The target is the hydrogenase maturation factor HypA from Lolliginicoccus, or possibly one domain of it.

HypA sequence: MHELAITESIVDAVCEHAAGRRVRSVQVEIGALCAVVPDAMHFCFDLATAGTIADGAALDLDIITARARCKACDREFVLVDMILLCDCGSADVDVITGREMCIKSMKVG

Starting binder, a nanobody numbered straight along its chain: QVQLVESGGGSVQAGGSLRLSCAASGKTFSIGAMGWFRQAPGKEREGVAALIRIDGSTYYADSVKGRFTVSLDNAKNTVYLQMNSLKPEDTALYYCAARRYATENSPFNGEDRYWGQGTQVTVSA

Predicted starting complex, target first:
Amino acid sequence: MHELAITESIVDAVCEHAAGRRVRSVQVEIGALCAVVPDAMHFCFDLATAGTIADGAALDLDIITARARCKACDREFVLVDMILLCDCGSADVDVITGREMCIKSMKVG
Amino acid sequence: QVQLVESGGGSVQAGGSLRLSCAASGKTFSIGAMGWFRQAPGKEREGVAALIRIDGSTYYADSVKGRFTVSLDNAKNTVYLQMNSLKPEDTALYYCAARRYATENSPFNGEDRYWGQGTQVTVSA
Repeated sequence: MHELAITESIVDAVCEHAAGRRVRSVQVEIGALCAVVPDAMHFCFDLATAGTIADGAALDLDIITARARCKACDREFVLVDMILLCDCGSADVDVITGREMCIKSMKVG
Repeated sequence: QVQLVESGGGSVQAGGSLRLSCAASGKTFSIGAMGWFRQAPGKEREGVAALIRIDGSTYYADSVKGRFTVSLDNAKNTVYLQMNSLKPEDTALYYCAARRYATENSPFNGEDRYWGQGTQVTVSA
């Protein structure tokens, strides 16, 4: 459900921007905190593109590493899970990356 | 590589049931997802259902939710589509499809997809 809804949204946007041109590939950035399963994304994309001008298009899926900055010690660190806690013991952190959900590029023709 | 062979198609009256099978052979340990597509005469191909091997997740087109169930027999490398409460609009050629396991931050090429030749399902009123 999660991945199918995401891929349906991507396909809608891609087909609208293609303006009748055949879509050959789509590059998408997804933040790691979105917790998508790559196999599900790829197959759901196949389901969503069937019968559209994006049918058969390749999905280039970039999973973006989650990073945070601690407000207490000002260190940047990688978020390994959903726990927003700095090694210094502070939970006062800002998420810098890892929540992306965007189309980076597409190839038509 | 991987070869997919569908079976189980046929004719049935509306309200009936059919179970489609898709047997995979070859390098089947590399398959990460399997699913079903269909194409009715004069219409575009549409996605029907998918099963993801890594976590067992299943996905369905809205038109078949609650009526169709996809499942996998790992010992036989066979994916099934149980179709219940069939309607005339389910009449189509049904294709099995499979993809290799995805890797994070790697683009897929066209050689990661496999298709069966299709099995006909006809639902009469």

Every structure here is computed, and each verdict on binding is read from those modelled complexes, not measured at the bench.

Does A102P improve binding to HypA? The template is, for now, the starting binder. Its Ala102 sits in CDR3, packs against the target's Pro38 and Asp39, and uses its own backbone to hydrogen-bond with Asp39. The swap brings in proline's rigid ring.

No, the prediction is that it makes binding worse, so the template stays as it is. The model gives no trustworthy placement for Pro102, and so no new contacts to read. Proline restricts the backbone, which may disturb that hydrogen bond.

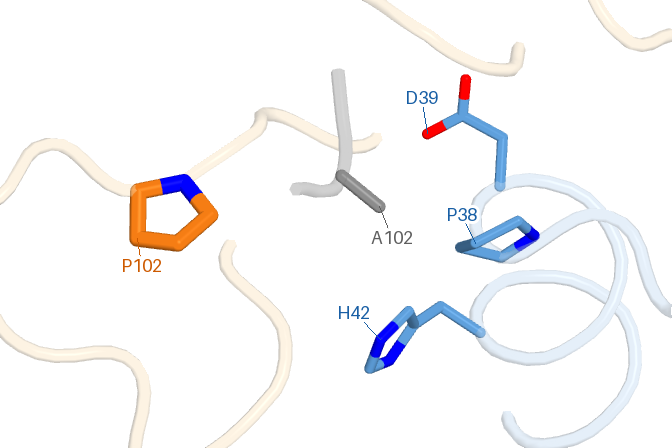
A102P, with the old side chain in gray, the new one in orange and the target's residues, including Pro38 and Asp39, in blue; the mutant is laid onto the earlier design's pose. Dashes in these pictures mark polar contacts in a single prediction; only those that persist from model to model count as bonds in the text.

I would like to ask, if you don't mind, whether N109S is bad news for the binder. Asn109, also in CDR3, has no steady contact with the target. Serine is smaller but still polar.

Yes, it's bad news: predicted binding gets worse, and the template is unchanged. The mutant's pose is too uncertain to interpret, and with no contact at Asn109 to lose, the interface doesn't explain the result.

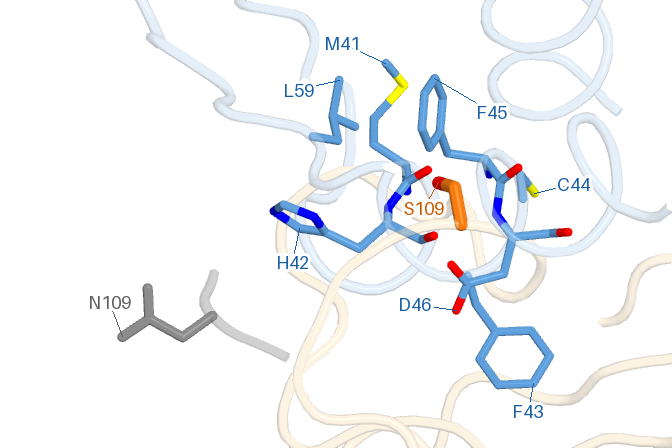
N109S, laid onto the earlier design's pose, near the target's Phe43, Asp46 and Leu59.

Does A33V undermine what the template already does well against HypA? Ala33 is in CDR1, where its small side chain packs on the target's Phe43. Valine is also nonpolar, but bulkier.

Yes, in the model it undermines it, and alanine stays. Val33 gets no reliable placement. Perhaps there is little spare room beside Phe43, though without a firm pose that is only a guess.

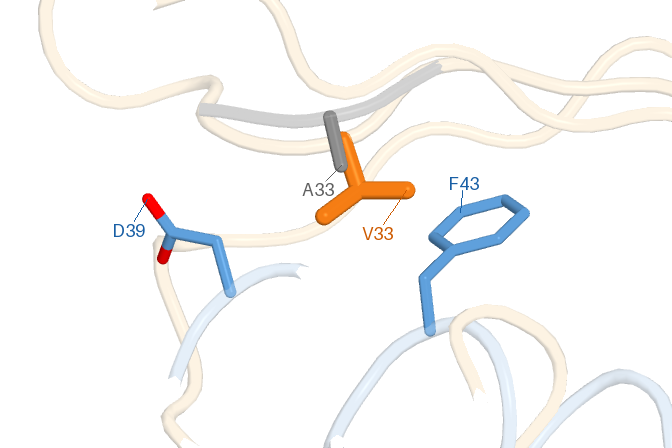
A33V, laid onto the earlier design's pose, with the target's Asp39 and Phe43.

Does P107I sacrifice binding strength? Pro107 in CDR3 packs on the target's Asp60. The swap trades a rigid ring for a flexible, greasy side chain.

Yes, predicted strength is sacrificed, and the template keeps its proline. The model can't place Ile107 with confidence. One plausible reason is that proline helps hold this stretch of the loop in shape, which isoleucine wouldn't do.

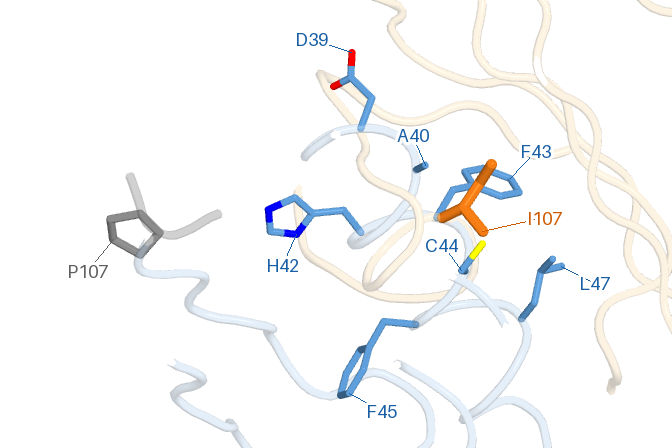
P107I, laid onto the earlier design's pose, near target residues including Asp39, His42 and Phe43.

Does E104Y reduce the binder's affinity for HypA? Glu104, in CDR3, packs on the target's Ile63. The swap removes a negative charge and adds a large aromatic ring.

Yes, modelled affinity seems to decrease, so Glu104 remains. You might expect an aromatic ring to suit a greasy neighbor like Ile63, but the mutant's interface isn't resolved well enough to show whether they meet. The contacts leave this loss unexplained.

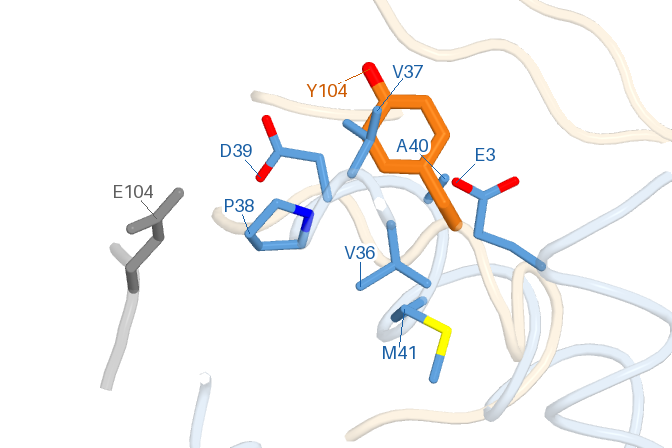
E104Y, laid onto the earlier design's pose, near target residues including Val37, Pro38 and Asp39.

Does N105F improve binding to the target? Next door in CDR3, Asn105 packs on HypA's Ile63, and its side chain hydrogen-bonds to the backbone there. Phenylalanine is larger and wholly nonpolar.

No, it is predicted to make binding worse, and the template stands. Phe105 has no dependable position in the model. Its side chain can't form the hydrogen bond that asparagine makes, which probably accounts for at least part of the loss.

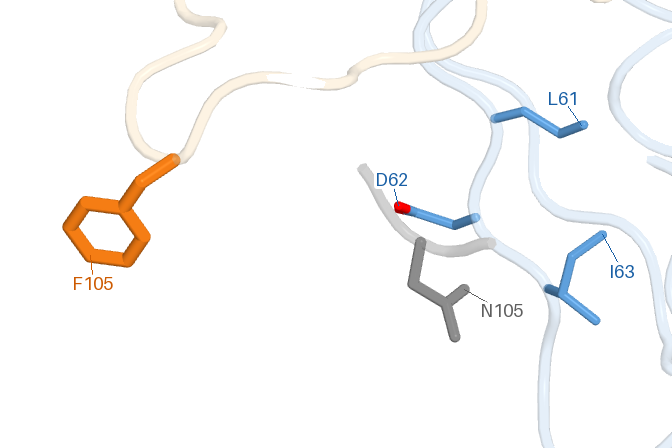
N105F, laid onto the earlier design's pose, with the target's Leu61, Asp62 and Ile63.

May I ask whether Y59M is bad news for the binder? Tyr59 is in CDR2. It packs on the target's Met1, Ala40 and Cys44, and hydrogen-bonds to Glu3. Methionine is flexible and greasy.

Yes, the prediction is bad news, and tyrosine stays. No clear picture of Met59's contacts emerges. Methionine could still pack against nonpolar neighbors, but it lacks tyrosine's hydroxyl, so the bond to Glu3 is likely missed.

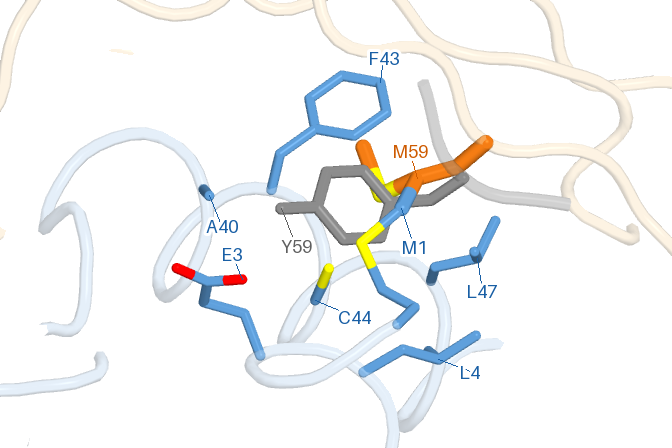
Y59M, with target residues including Met1, Glu3, Ala40 and Cys44.

Does A97Y undermine what the template already does well? Ala97 lies in CDR3 and only grazes the target's Phe43. Tyrosine reaches much farther and brings an aromatic ring.

Yes, it undermines it, as far as the model can tell, and the template holds. The mutant's arrangement is left unsettled. The likeliest reason is size: a big ring where a tiny side chain sat may not fit comfortably.

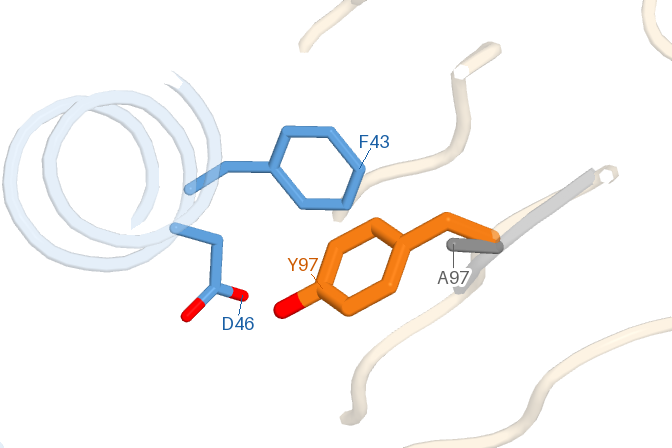
A97Y, laid onto the earlier design's pose, with the target's Phe43 and Asp46.

Does R99Y sacrifice binding strength? Arg99, in CDR3, packs on HypA's His42 and Phe43 and forms a salt bridge with Asp46. Tyrosine keeps some bulk but carries no positive charge.

Yes, the computed strength drops, and arginine is kept. Tyr99 can't be placed reliably, but a neutral side chain can't replace the salt bridge to Asp46, and that is a reasonable explanation.

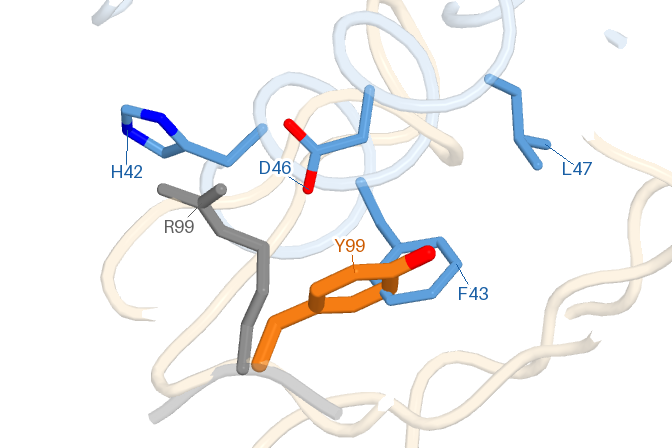
R99Y, laid onto the earlier design's pose, near the target's His42, Phe43, Asp46 and Leu47.

Does F108L reduce the binder's affinity for HypA? Phe108 in CDR3 packs on the target's His42. Leucine is smaller and nonpolar, but not aromatic.

No, predicted affinity seems to increase, so F108L is carried forward and Leu108 belongs to the template from here on. Leu108 still packs on His42. Nearby, the binder's Arg113 now packs on Asp46 but gives up its packing on Gly56 and its hydrogen bond to the backbone there. Evidently the aromatic ring isn't essential, though this mix of gains and losses doesn't fully explain the improvement.

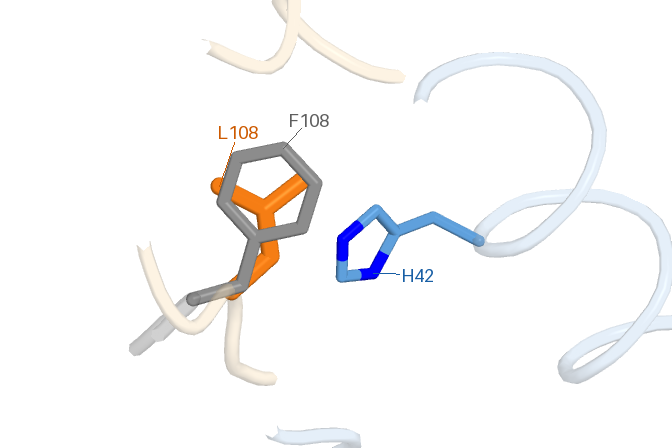
F108L, with the target's His42.

Does A102P improve binding now that the template carries Leu108? Ala102 still packs on the target's Pro38 and Asp39, with its backbone still hydrogen-bonded to Asp39.

No, the model now makes binding far worse, and Ala102 stays. Again proline yields no believable pose. The same inference fits: a stiffened backbone may struggle to keep the hydrogen bond to Asp39.

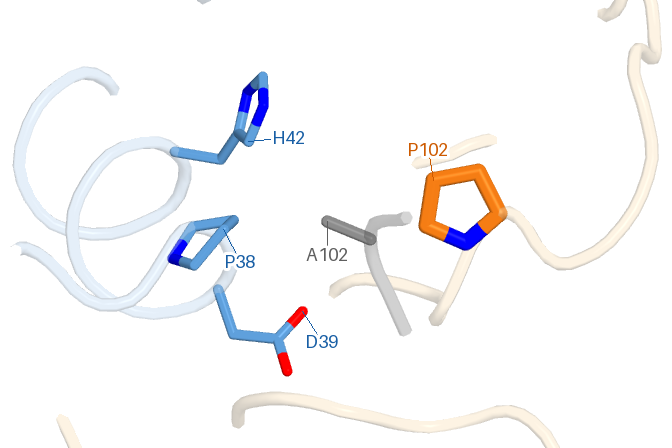
A102P in the Leu108 template, laid onto the earlier design's pose, with the target's Pro38, Asp39 and His42.

And is N109S bad news in this new template? Here Asn109 makes a fleeting contact with the target's Ala58.

Yes, very bad news by prediction: binding is far worse, and asparagine remains. Ser109's position is too doubtful to read. So slight a contact can't explain so large a drop; Asn109 may matter more to the loop than to the target.

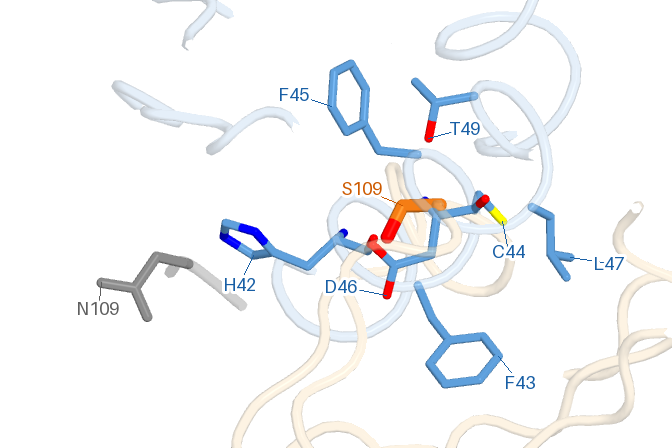
N109S in the Leu108 template, laid onto the earlier design's pose, near target residues including His42, Phe43 and Asp46.

Does I54L undermine what the template does well? Ile54 is in CDR2, lightly touching the target's Val37 and Asp39. Leucine is just as greasy and nearly the same size, but branches differently.

Yes, the prediction says it undermines it badly, and isoleucine stays. The model offers no firm arrangement for Leu54. Such a gentle change at such a light contact gives no obvious reason for the size of the loss.

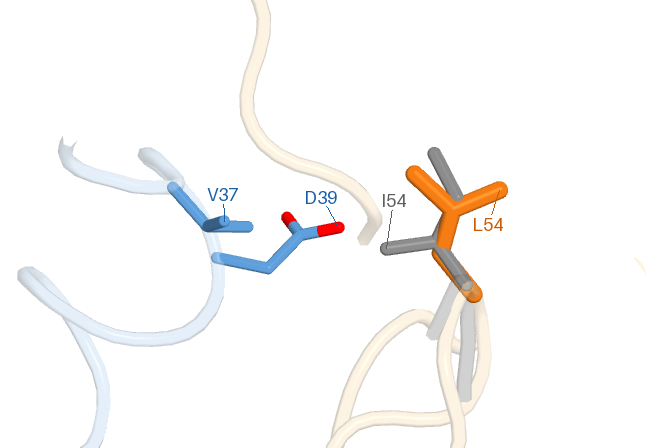
I54L, with the target's Val37 and Asp39.

Does G32D sacrifice binding strength? Gly32, in CDR1, just brushes the target's Asp39. The swap puts a negative charge where there was no side chain to speak of.

Yes, a great deal of predicted strength is sacrificed, and glycine is retained. Asp32 has no secure placement, but the chemistry is suggestive: a negative charge close to the negative Asp39 should be repelled.

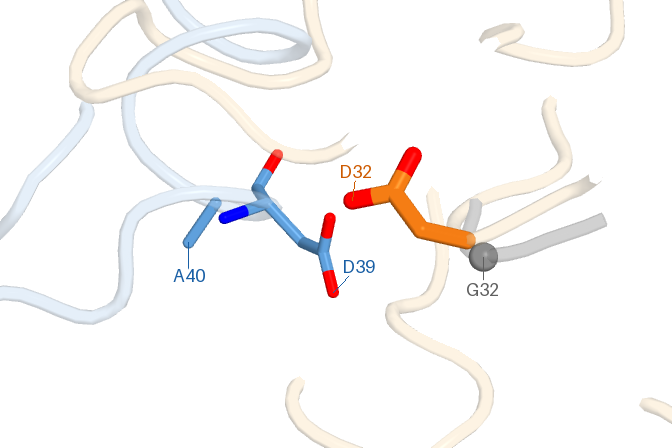
G32D, laid onto the earlier design's pose, with the target's Asp39 and Ala40.

Does A97F reduce the binder's affinity? Ala97 still only skims the target's Phe43, and phenylalanine offers a large, nonpolar ring.

Yes, modelled affinity seems to decrease, and alanine stays. Yet this time the contacts are visible, and they grow: Phe97 packs on Phe43 and Asp46, while the binder's Arg113 gains side-chain hydrogen bonds to the backbone of Gly56 and Ala57. More contacts, then, don't guarantee a better prediction. As with tyrosine, the bulk may cost more than it returns.

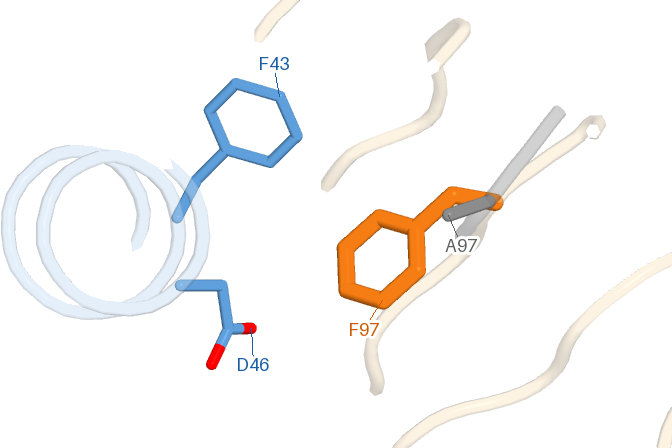
A97F, with the target's Phe43 and Asp46.

Does Y101R improve binding to HypA? Tyr101, in CDR3, makes only marginal contact with the target's Asp39. The swap replaces an aromatic ring with a long, positively charged side chain.

Yes, and by a wide margin in the prediction, so Y101R joins F108L in the template. Oddly, Arg101 touches Asp39 no more firmly than tyrosine did, and the neighboring Ala102 loses its packing on Asp39. The contacts don't account for the gain; attraction between opposite charges, which can act without close packing, is a fair guess.

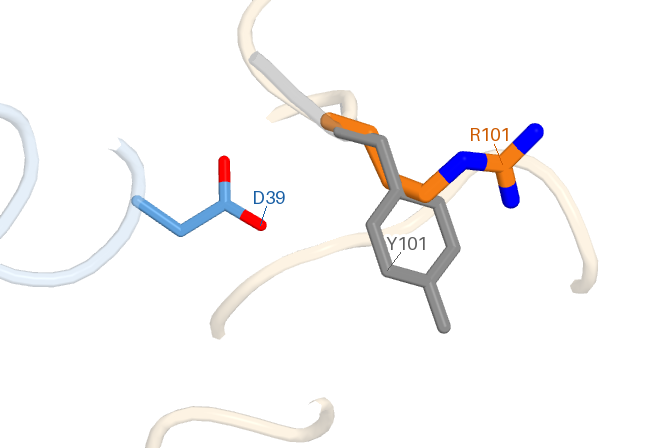
Y101R, with the target's Asp39.

Finally, is A102H good or bad news? In the current template, Ala102 packs on the target's Pro38 and keeps its backbone hydrogen bond to Asp39. Histidine is larger and polar.

Neither: predicted binding is about the same, so the template keeps alanine. His102 has the same packing and the same backbone bond, which may be why little changes.

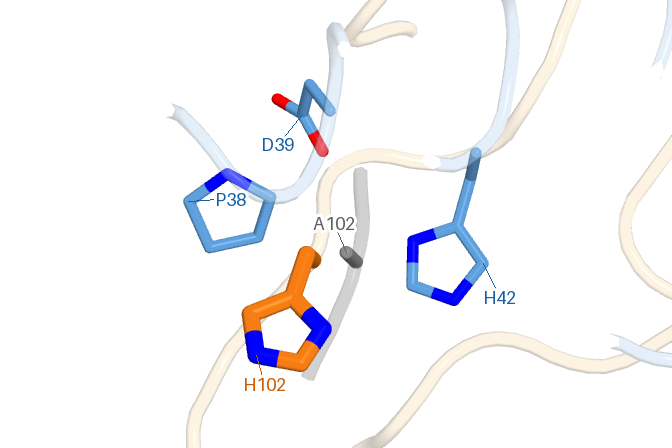
A102H, with the target's Pro38, Asp39 and His42.

The best design, then, is the starting binder with F108L and Y101R, and its predicted binding is far better than the start's: QVQLVESGGGSVQAGGSLRLSCAASGKTFSIGAMGWFRQAPGKEREGVAALIRIDGSTYYADSVKGRFTVSLDNAKNTVYLQMNSLKPEDTALYYCAARRRATENSPLNGEDRYWGQGTQVTVSA

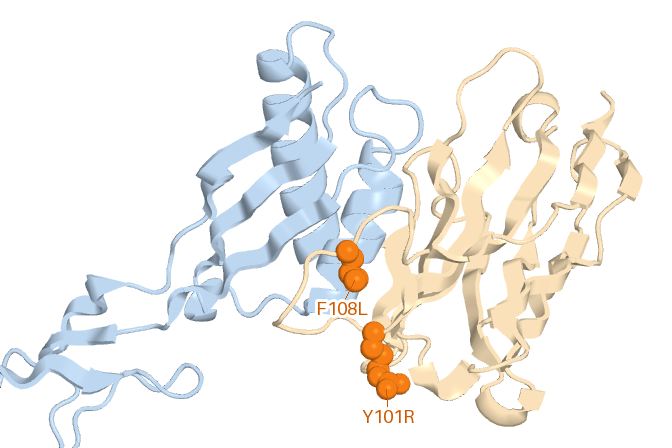
The whole final complex, with the target in pale blue, the binder in pale orange and the side chains that differ from the start as orange spheres.

So what does HypA want from a binder? The predictions favor positive charge facing its acidic residues. Arg99 and Arg113 both form salt bridges with Asp46, and losing the charge at 99 hurts. Arginine at 101, near Asp39, helps greatly, while aspartate at 32, near the same residue, hurts greatly.

Around Phe43, the models favor small side chains at 33 and 97; valine at 33 and either large ring at 97 do worse. At 59, keep tyrosine, which can both pack and hydrogen-bond. At 108, nonpolar leucine against His42 beats phenylalanine. At 102, the backbone bond to Asp39 seems to matter more than the side chain: histidine is tolerated, proline is not.

Keep Pro107, Asn109 and Ile54 too, though the reasons are less clear. Glu104 and Asn105 also resist replacement, but they were tested only in the starting binder, and their contacts with Ile63 don't appear in the final model. The framework's Phe37, which packs around Phe43 and Leu47, and Arg45, which bonds with Gly51 and Asp55, look useful but were never varied. Above all, avoid adding bulk just to collect contacts, negative charge near Asp39, and proline at 102.